The starting design is a nanobody that rests CDR2 and the adjoining framework against strands and a loop of its target, molybdopterin converting factor subunit 1 from Alteromonadaceae, with CDR3 alongside. All structures and binding effects described here are computed, not measured.

Target sequence: MLKVLFFGQIRERLATDQLSLDIAQLPTPLTVKALCEYLASKGEQWRELITTHSCLIAVNQTMANLDTPINGHDEVAIFPPVTGG

Starting nanobody: QVQLQESGGGLVQAGGSLRLSCAASERSISDYNIGWFRQAPGREREFLAQILGEGGYRYYAESVKDRTTISRDNAKNTVYLEMNNLNADDTGIYFCAATTDDITDSESDYDYWGQGTQVTVSS

Structure prediction before any mutation:
Amino acid sequence: MLKVLFFGQIRERLATDQLSLDIAQLPTPLTVKALCEYLASKGEQWRELITTHSCLIAVNQTMANLDTPINGHDEVAIFPPVTGG
Amino acid sequence: QVQLQESGGGLVQAGGSLRLSCAASERSISDYNIGWFRQAPGREREFLAQILGEGGYRYYAESVKDRTTISRDNAKNTVYLEMNNLNADDTGIYFCAATTDDITDSESDYDYWGQGTQVTVSS
């Protein structure tokens, strides 16, 4: 099962801190971009919060980009964009 | 403003480990995301790891993830960096730094810095 973690305002507004997803029911090939598009399709609030241009994404505790492939036992962490200090 | 002080540096044998501390004062360390960087002689600062204030999510540079651990003890207001299997390329000054930005490896995103602690790896 793919584990997806949500942080900050994403976690709070979706009222969801994590999902477990069956990779067999996800787009192929599965990349960070494909995962984000799948999550955004779940509803309007998801689409507002999960954007490929603004969210920060780690795969297995290291920085990822849109083309990073995702495997069925991976951990993906999604953070809101940097607000600047 | 948070103030940071590194400690635990020194001379280490190749194959050994480093265990560094980053003690915070003036503010709670858990209000910040804390990163560790290092600077080898003649080189730019290199990101090693970050621990997030909220929830303690740990984020690593890929090149050192297999041998590096970042951790936090809120009661001691301190973040730790442990790195194993050291070699000469690990020699340098190690810095901790504070930011409010999540999962960033850019030194320019860090607002508050410690003075650094020297680690020297010998054979």

Numbering is sequential along each chain. In CDR2, Tyr57 lies against target Phe7, Gln61, Ala77 and Phe79, while Tyr59 meets target Thr62 and Met63. The backbones of binder Arg58 and Tyr60 hydrogen-bond to target Gln61. In CDR3, Ile103 touches target Leu56, Ile57 and Phe79. This design is the first baseline.

What does Y59W/D101N do?

Result: The modelled interaction gets much stronger, and both substitutions enter the baseline. Trp59 keeps target Met63 and exchanges Thr62 for Gln61 and Phe79, while Asn101 gives up the aspartate's contact with target Val82. The pose shifts: binder Leu52 moves from target Phe79 to Phe7, Tyr57 reaches target Leu5, and Tyr60 adds a backbone hydrogen bond with target Met63. The broad indole plausibly covers this hydrophobic surface better, though either substitution may contribute.

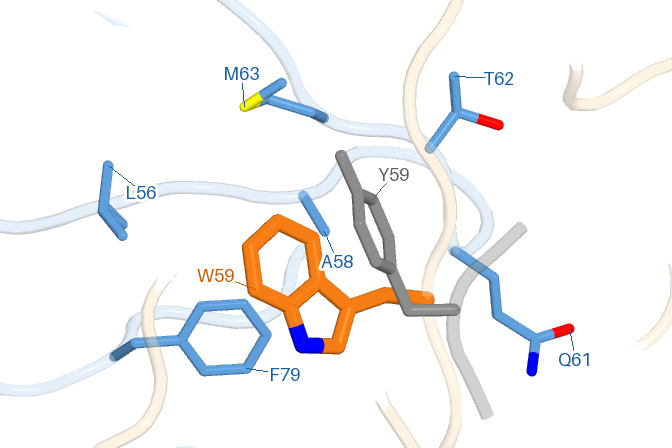
Y59W beside target Gln61, Met63 and Phe79, with the old side chain gray, the new one orange and target residues blue. The close-ups each come from a single predicted structure, whose polar contacts are dashed; a bond that most other predictions lack is treated as absent in the text.

How does Y57V/R58Y, in CDR2, compare with this baseline?

Result: It is expected to reduce affinity greatly and is set aside. No reliable pose emerges. Valine is probably too short to span target Leu5, Phe7, Ala77 and Phe79 as Tyr57 does, though the change at binder position 58 may also matter.

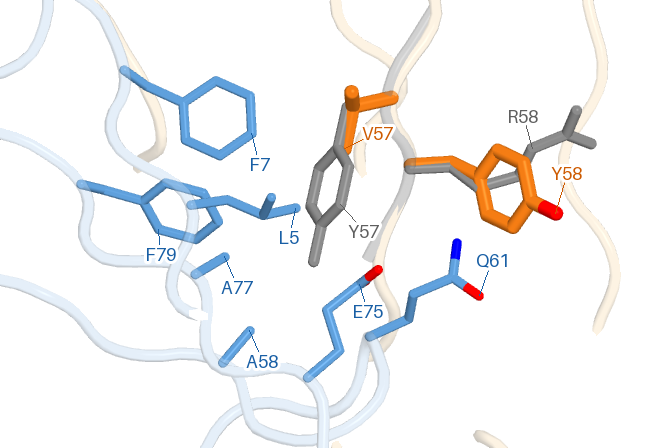
Y57V/R58Y laid onto the baseline pose, near target Leu5, Phe7, Gln61 and Phe79.

What follows from D102S/I103F in CDR3?

Result: The modelled interaction gets much weaker, so the baseline stays. Ser102 leaves target Val82 and only grazes the surface. Phe103 trades target Phe7 for Leu56, Ile57, Ala58 and Met63, keeping Phe79. Meanwhile, binder Trp59 loses target Phe79, and Tyr60 loses its bond to target Met63. The ring may gain its contacts at its neighbours' expense.

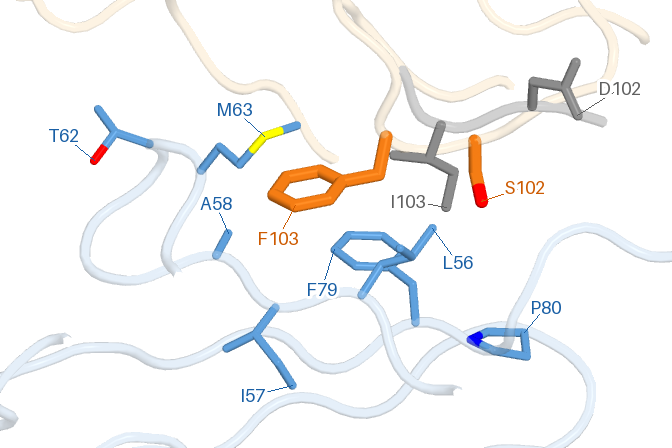
D102S/I103F near target Leu56, Met63 and Phe79, with the old binder laid onto the new pose.

How does I29L/W59Y fare?

Result: A large drop in affinity is expected, and neither substitution is kept. Position 29, in CDR1, has no lasting target contact either way. Tyr59 regains target Thr62 but loses Phe79, and the salt bridge from binder Glu54 to target Arg11 disappears. Since Asn101 is still present, this suggests that the tryptophan matters, although an indirect effect of Leu29 remains possible.

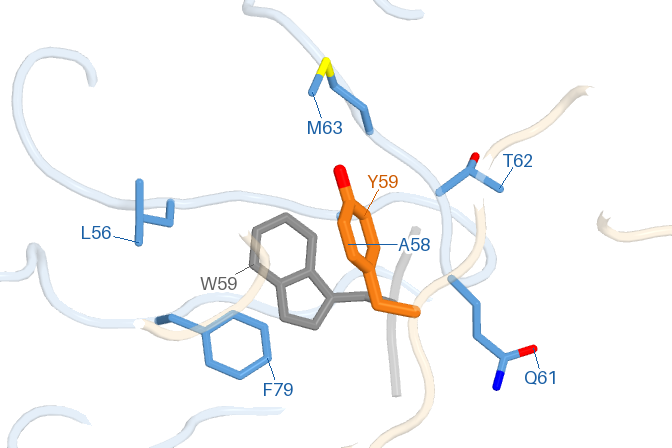
W59Y beside target Gln61, Thr62, Met63 and Phe79.

What if the pair is W59Y/I103F?

Result: The modelled interaction weakens sharply, leaving the baseline in place. Both original side chains touch target Phe79, so replacing them together may disturb a shared fit. The pose is too uncertain to confirm this.

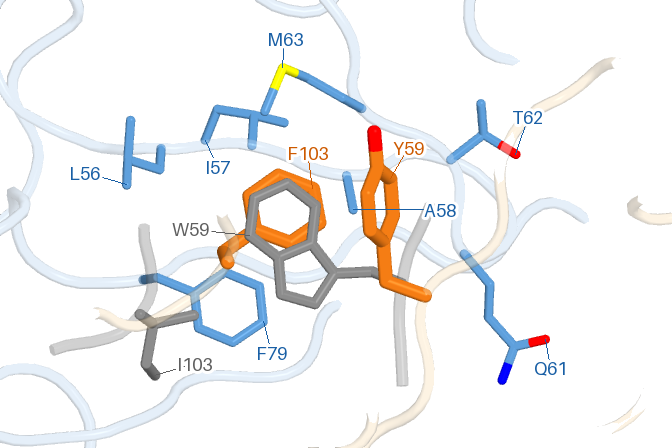
W59Y/I103F with target Leu56, Met63 and Phe79.

What is the effect of W59H/D102E?

Result: This design is expected to reduce affinity substantially and is dropped. His59 retains target Gln61 and Met63 but misses Phe79, while Glu102 moves from target Val82 to Phe79 and Pro80. The pose shifts, and binder Tyr60 loses its bond to target Met63. A smaller, more polar ring seems a poor replacement for the indole.

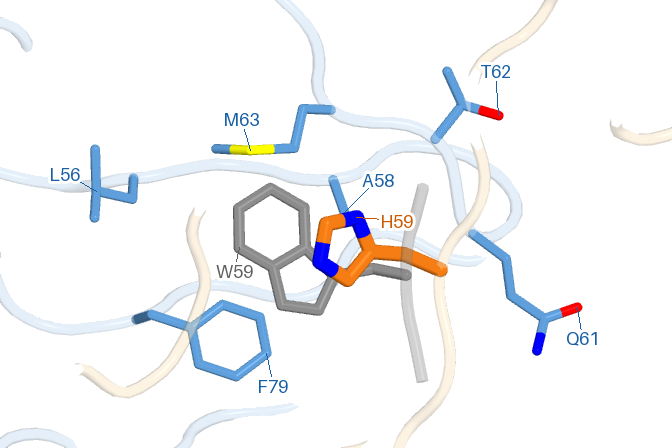
W59H near target Gln61, Met63 and Phe79.

How does the nanobody respond to W59Y/I103L?

Result: Its modelled interaction gets much weaker, and the baseline holds. Tyr59 sits on target Thr62 and Met63, away from Phe79, and Leu103 exchanges target Phe7 for Leu56 and Ile57. Binder Tyr60 again loses its bond to target Met63. The contacts resemble those of the starting design, which may explain the decline.

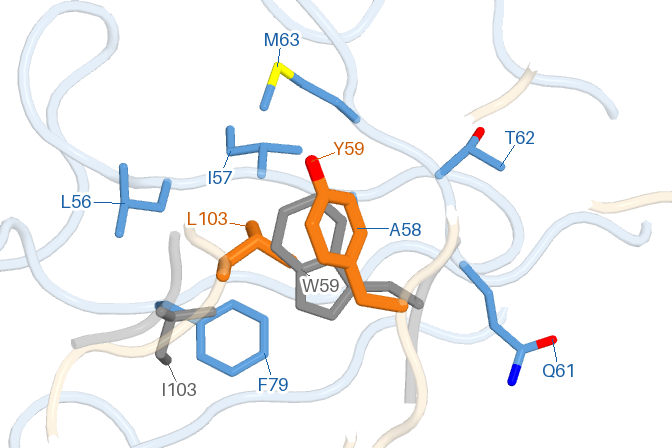
W59Y/I103L near target Leu56, Ile57, Met63 and Phe79, with the old binder laid onto the new pose.

What happens with T104K/D109F, further along CDR3?

Result: Predicted affinity falls steeply, so the pair is discarded. Thr104 only brushes target Leu56 and Val82, and Lys104 finds no stable partner. Phe109 moves from target Val82 to the terminal Gly84 and Gly85, and binder Asp102 also lets go of that valine. Uncovering it may be part of the cost.

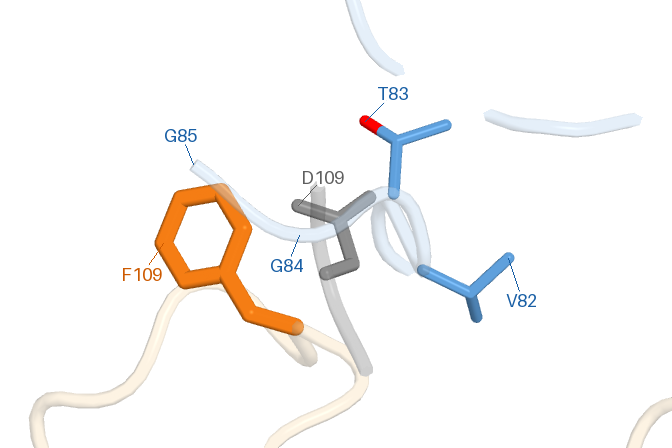
D109F beside target Val82 through Gly85, with the old binder laid onto the new pose.

Where does I103N/D109E lead?

Result: The modelled interaction is far weaker, and the baseline is unchanged. Glu109 touches target Val82 just as aspartate does. Asn103 keeps target Phe79 but loses Phe7, and binder Asp102 comes off target Val82. A polar amide probably suits the two aromatic rings less well than isoleucine's hydrocarbon.

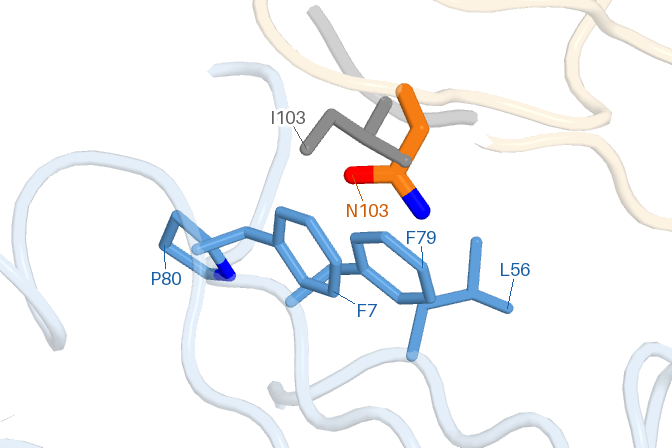
I103N with target Phe7, Leu56, Phe79 and Pro80.

What comes of replacing two aspartates through D102S/D109A?

Result: This is expected to reduce affinity greatly and is not adopted. Both aspartates lie against target Val82, whereas Ser102 scarcely reaches it and Ala109 has no persistent contact. Binder Trp59 also loses target Phe79. The shorter side chains may loosen the hold on the target's tail, with effects that spread to CDR2.

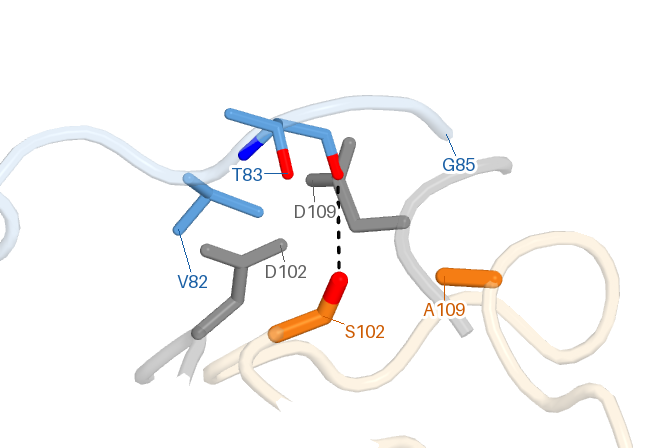
D102S/D109A near target Val82, Thr83 and Gly85.

How do the two methionines of W59M/T104M perform?

Result: The modelled interaction weakens considerably, and neither is retained. Met59 still reaches target Met63 and Phe79 but swaps Gln61 for Ala58, while position 104 remains marginal. Binder Arg58 loses its backbone bond to target Gln61, and Ile103 loses target Phe7. Hydrophobicity alone seems insufficient at position 59, where a rigid, flat shape may count too.

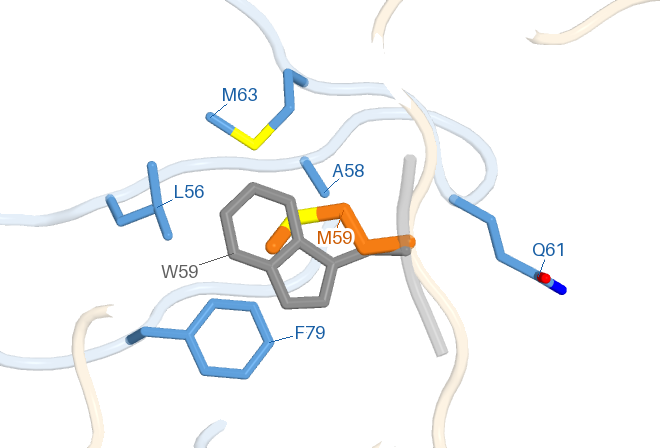
W59M beside target Ala58, Gln61, Met63 and Phe79.

What does I103W/D105R do?

Result: A large loss of affinity is expected, so the baseline stands. The design has no dependable pose. Tryptophan may be too bulky for the place Ile103 occupies against target Phe7 and Phe79, and Arg105 reverses a charge beside target Met63, but these effects cannot be separated.

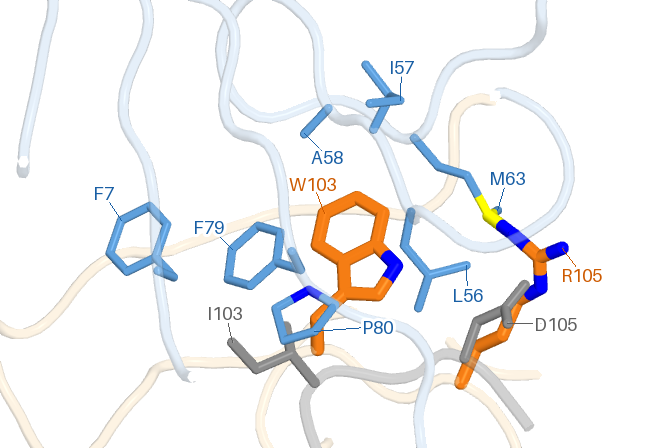
I103W/D105R with target Phe7, Met63 and Phe79.

What about L52Y/I103D?

Result: The modelled interaction gets much weaker, and the design is set aside. Its placement is uncertain. In the baseline, binder Leu52 and Ile103 both touch target Phe7. Burying a carboxylate there would probably be costly, and the larger tyrosine may add strain.

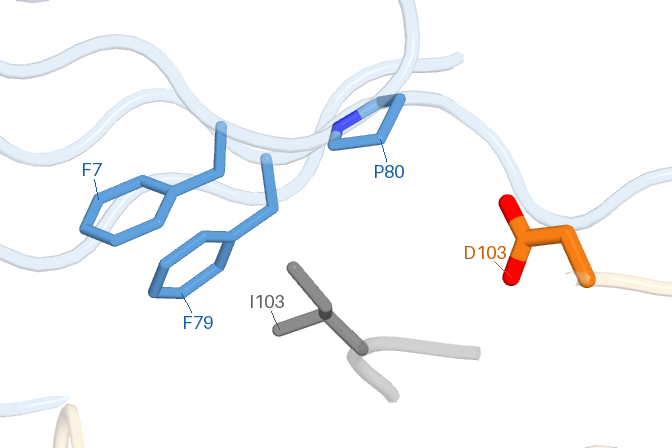
I103D laid onto the baseline pose, near target Phe7, Phe79 and Pro80.

How does R58G/D109I compare?

Result: It is expected to enhance affinity and becomes the baseline, together with Y59W/D101N. Gly58 preserves the backbone hydrogen bond to target Gln61, which needs no arginine side chain. Ile109 keeps target Val82 and extends to Gly84 and Gly85. Binder Asp102 gains hydrogen bonds to the backbone and side chain of target Thr83, and Trp59 adds target Leu56. A better grip on the tail is a plausible cause, though neither substitution is tested alone.

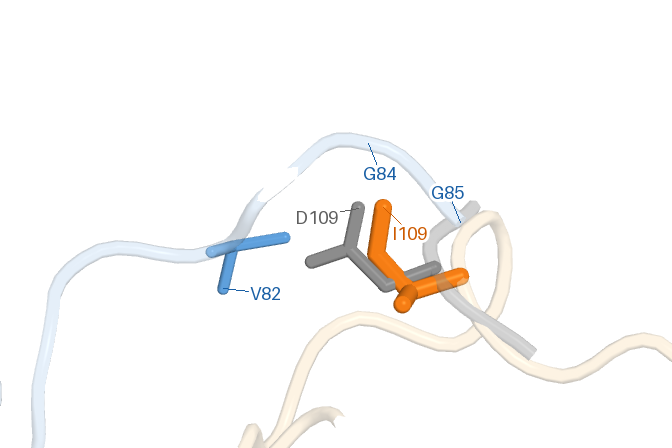
D109I beside target Val82, Gly84 and Gly85.

What does Y57D/D105S do to this baseline?

Result: The modelled interaction becomes far weaker, and the pair is dropped. No trustworthy pose is available. Asp57 would put a short, charged group on the largely nonpolar patch around target Leu5, Phe7 and Phe79, a likely penalty. Ser105 may also alter the contact with target Met63.

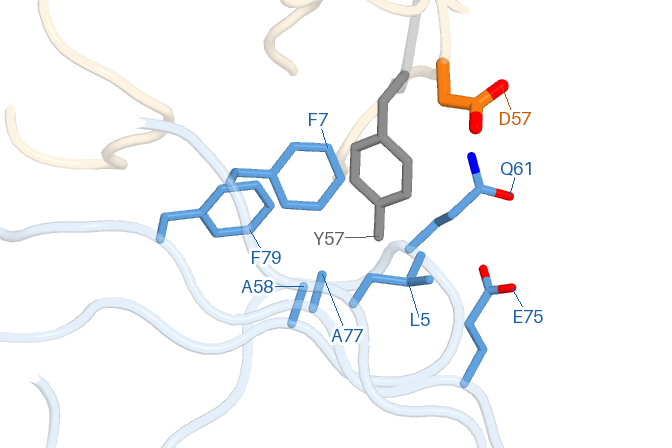
Y57D with target Leu5, Phe7, Glu75 and Phe79.

And how does Y57D/G58S fare?

Result: It too is expected to reduce affinity greatly and is not kept. Again the pose is unresolved. Serine could in principle make the same backbone bond as Gly58, so the shared replacement of Tyr57 with aspartate is the likelier cause.

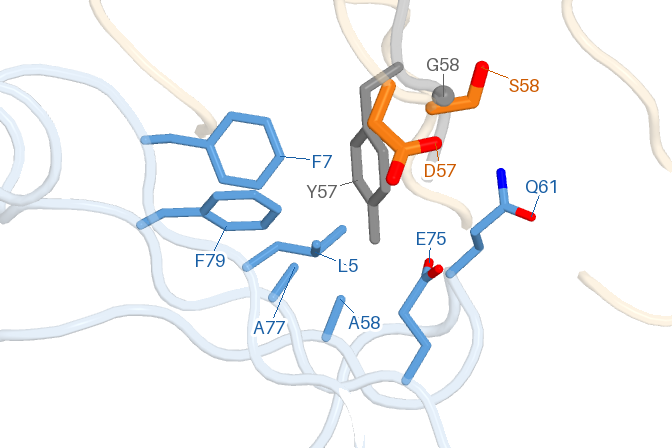
Y57D/G58S laid onto the baseline pose, near target Phe7, Gln61, Glu75 and Phe79.

What is the effect of Y57F/D105Q?

Result: The modelled interaction gets weaker, and the baseline remains. Phe57 touches the same target residues as tyrosine, Gln105 adds target Leu56 to Met63, and binder Ile109 loses target Gly84. These small differences do not clearly explain the outcome. The missing hydroxyl or the lost charge could each contribute.

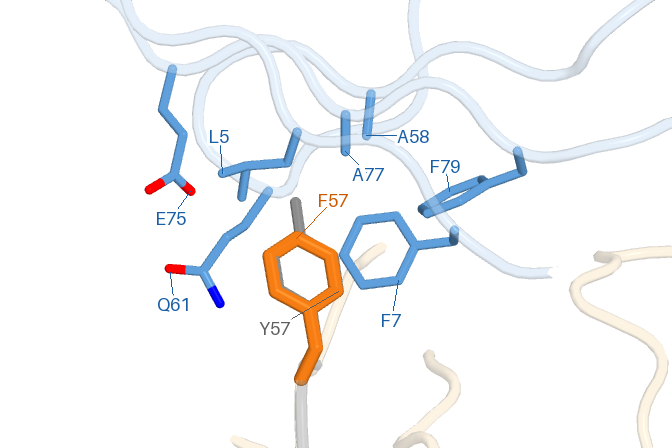
Y57F beside target Leu5, Phe7, Gln61, Ala77 and Phe79.

What happens with I103N/I109V?

Result: Expected affinity drops sharply, so neither substitution carries forward. Asn103 again loses target Phe7, and the shorter Val109 holds target Val82 without reaching Gly84 or Gly85. Binder Asp102 abandons target Val82 and Thr83 for Pro80 and the backbone of Gln9. Both the aromatic patch and the tail appear less well held.

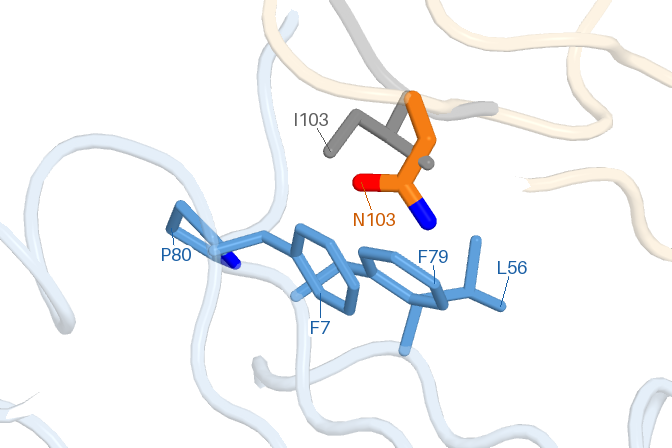
I103N near target Phe7, Leu56, Phe79 and Pro80.

What follows from N101D/I103L?

Result: The modelled interaction gets much weaker, and the baseline is retained. Position 101 makes no lasting contact in either form. Leu103 leaves target Phe7 and Phe79 and merely skims Pro80 and Val82, while binder Asp102 loses its bonds to target Thr83. Isoleucine's branching may help seat the loop, though the restored charge at 101 could also disturb it.

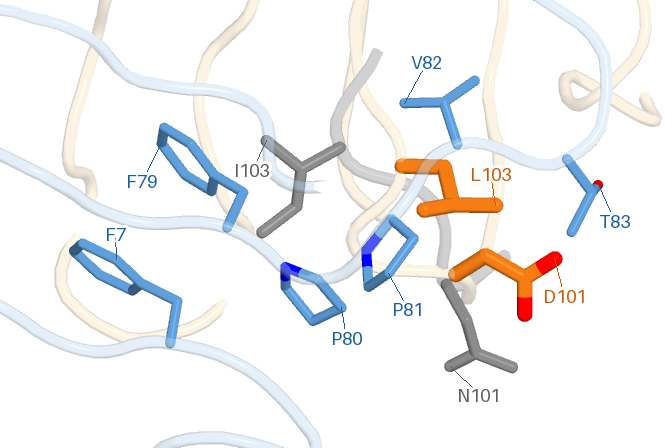
N101D/I103L with target Phe7, Phe79, Pro80, Val82 and Thr83.

The best design overall carries R58G/Y59W/D101N/D109I. Its interface is predicted with confidence, and its modelled interaction is much stronger than that of the starting nanobody.

Final sequence: QVQLQESGGGLVQAGGSLRLSCAASERSISDYNIGWFRQAPGREREFLAQILGEGGYGWYAESVKDRTTISRDNAKNTVYLEMNNLNADDTGIYFCAATTNDITDSESIYDYWGQGTQVTVSS

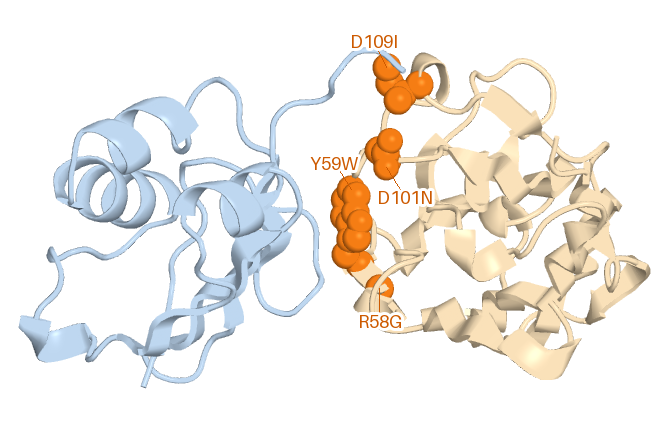
The whole final complex, with the target pale blue, the binder pale orange and side chains that differ from the start as orange spheres.

The predictions favor a binder that covers the hydrophobic face around target Phe7 and Phe79 with closely fitted side chains: tyrosine at 57, tryptophan at 59 and isoleucine at 103, supported by Leu52. Beside this core, they favor backbone hydrogen bonds from binder positions 58 and 60 to the target's Gln61 to Met63 loop, with glycine sufficient at 58. At the target's tail, the preferred arrangement has binder Ile109 along Val82, Gly84 and Gly85, and binder Asp102 hydrogen-bonded to Thr83.

The predictions disfavor small or charged residues at 57, smaller rings or a flexible chain at 59, and polar, aromatic or differently branched replacements at 103. Because the substitutions come in pairs, these preferences are inferences, firmest where they recur. Across the designs, new contacts tend to be favored only when the existing core packing and backbone bonds survive.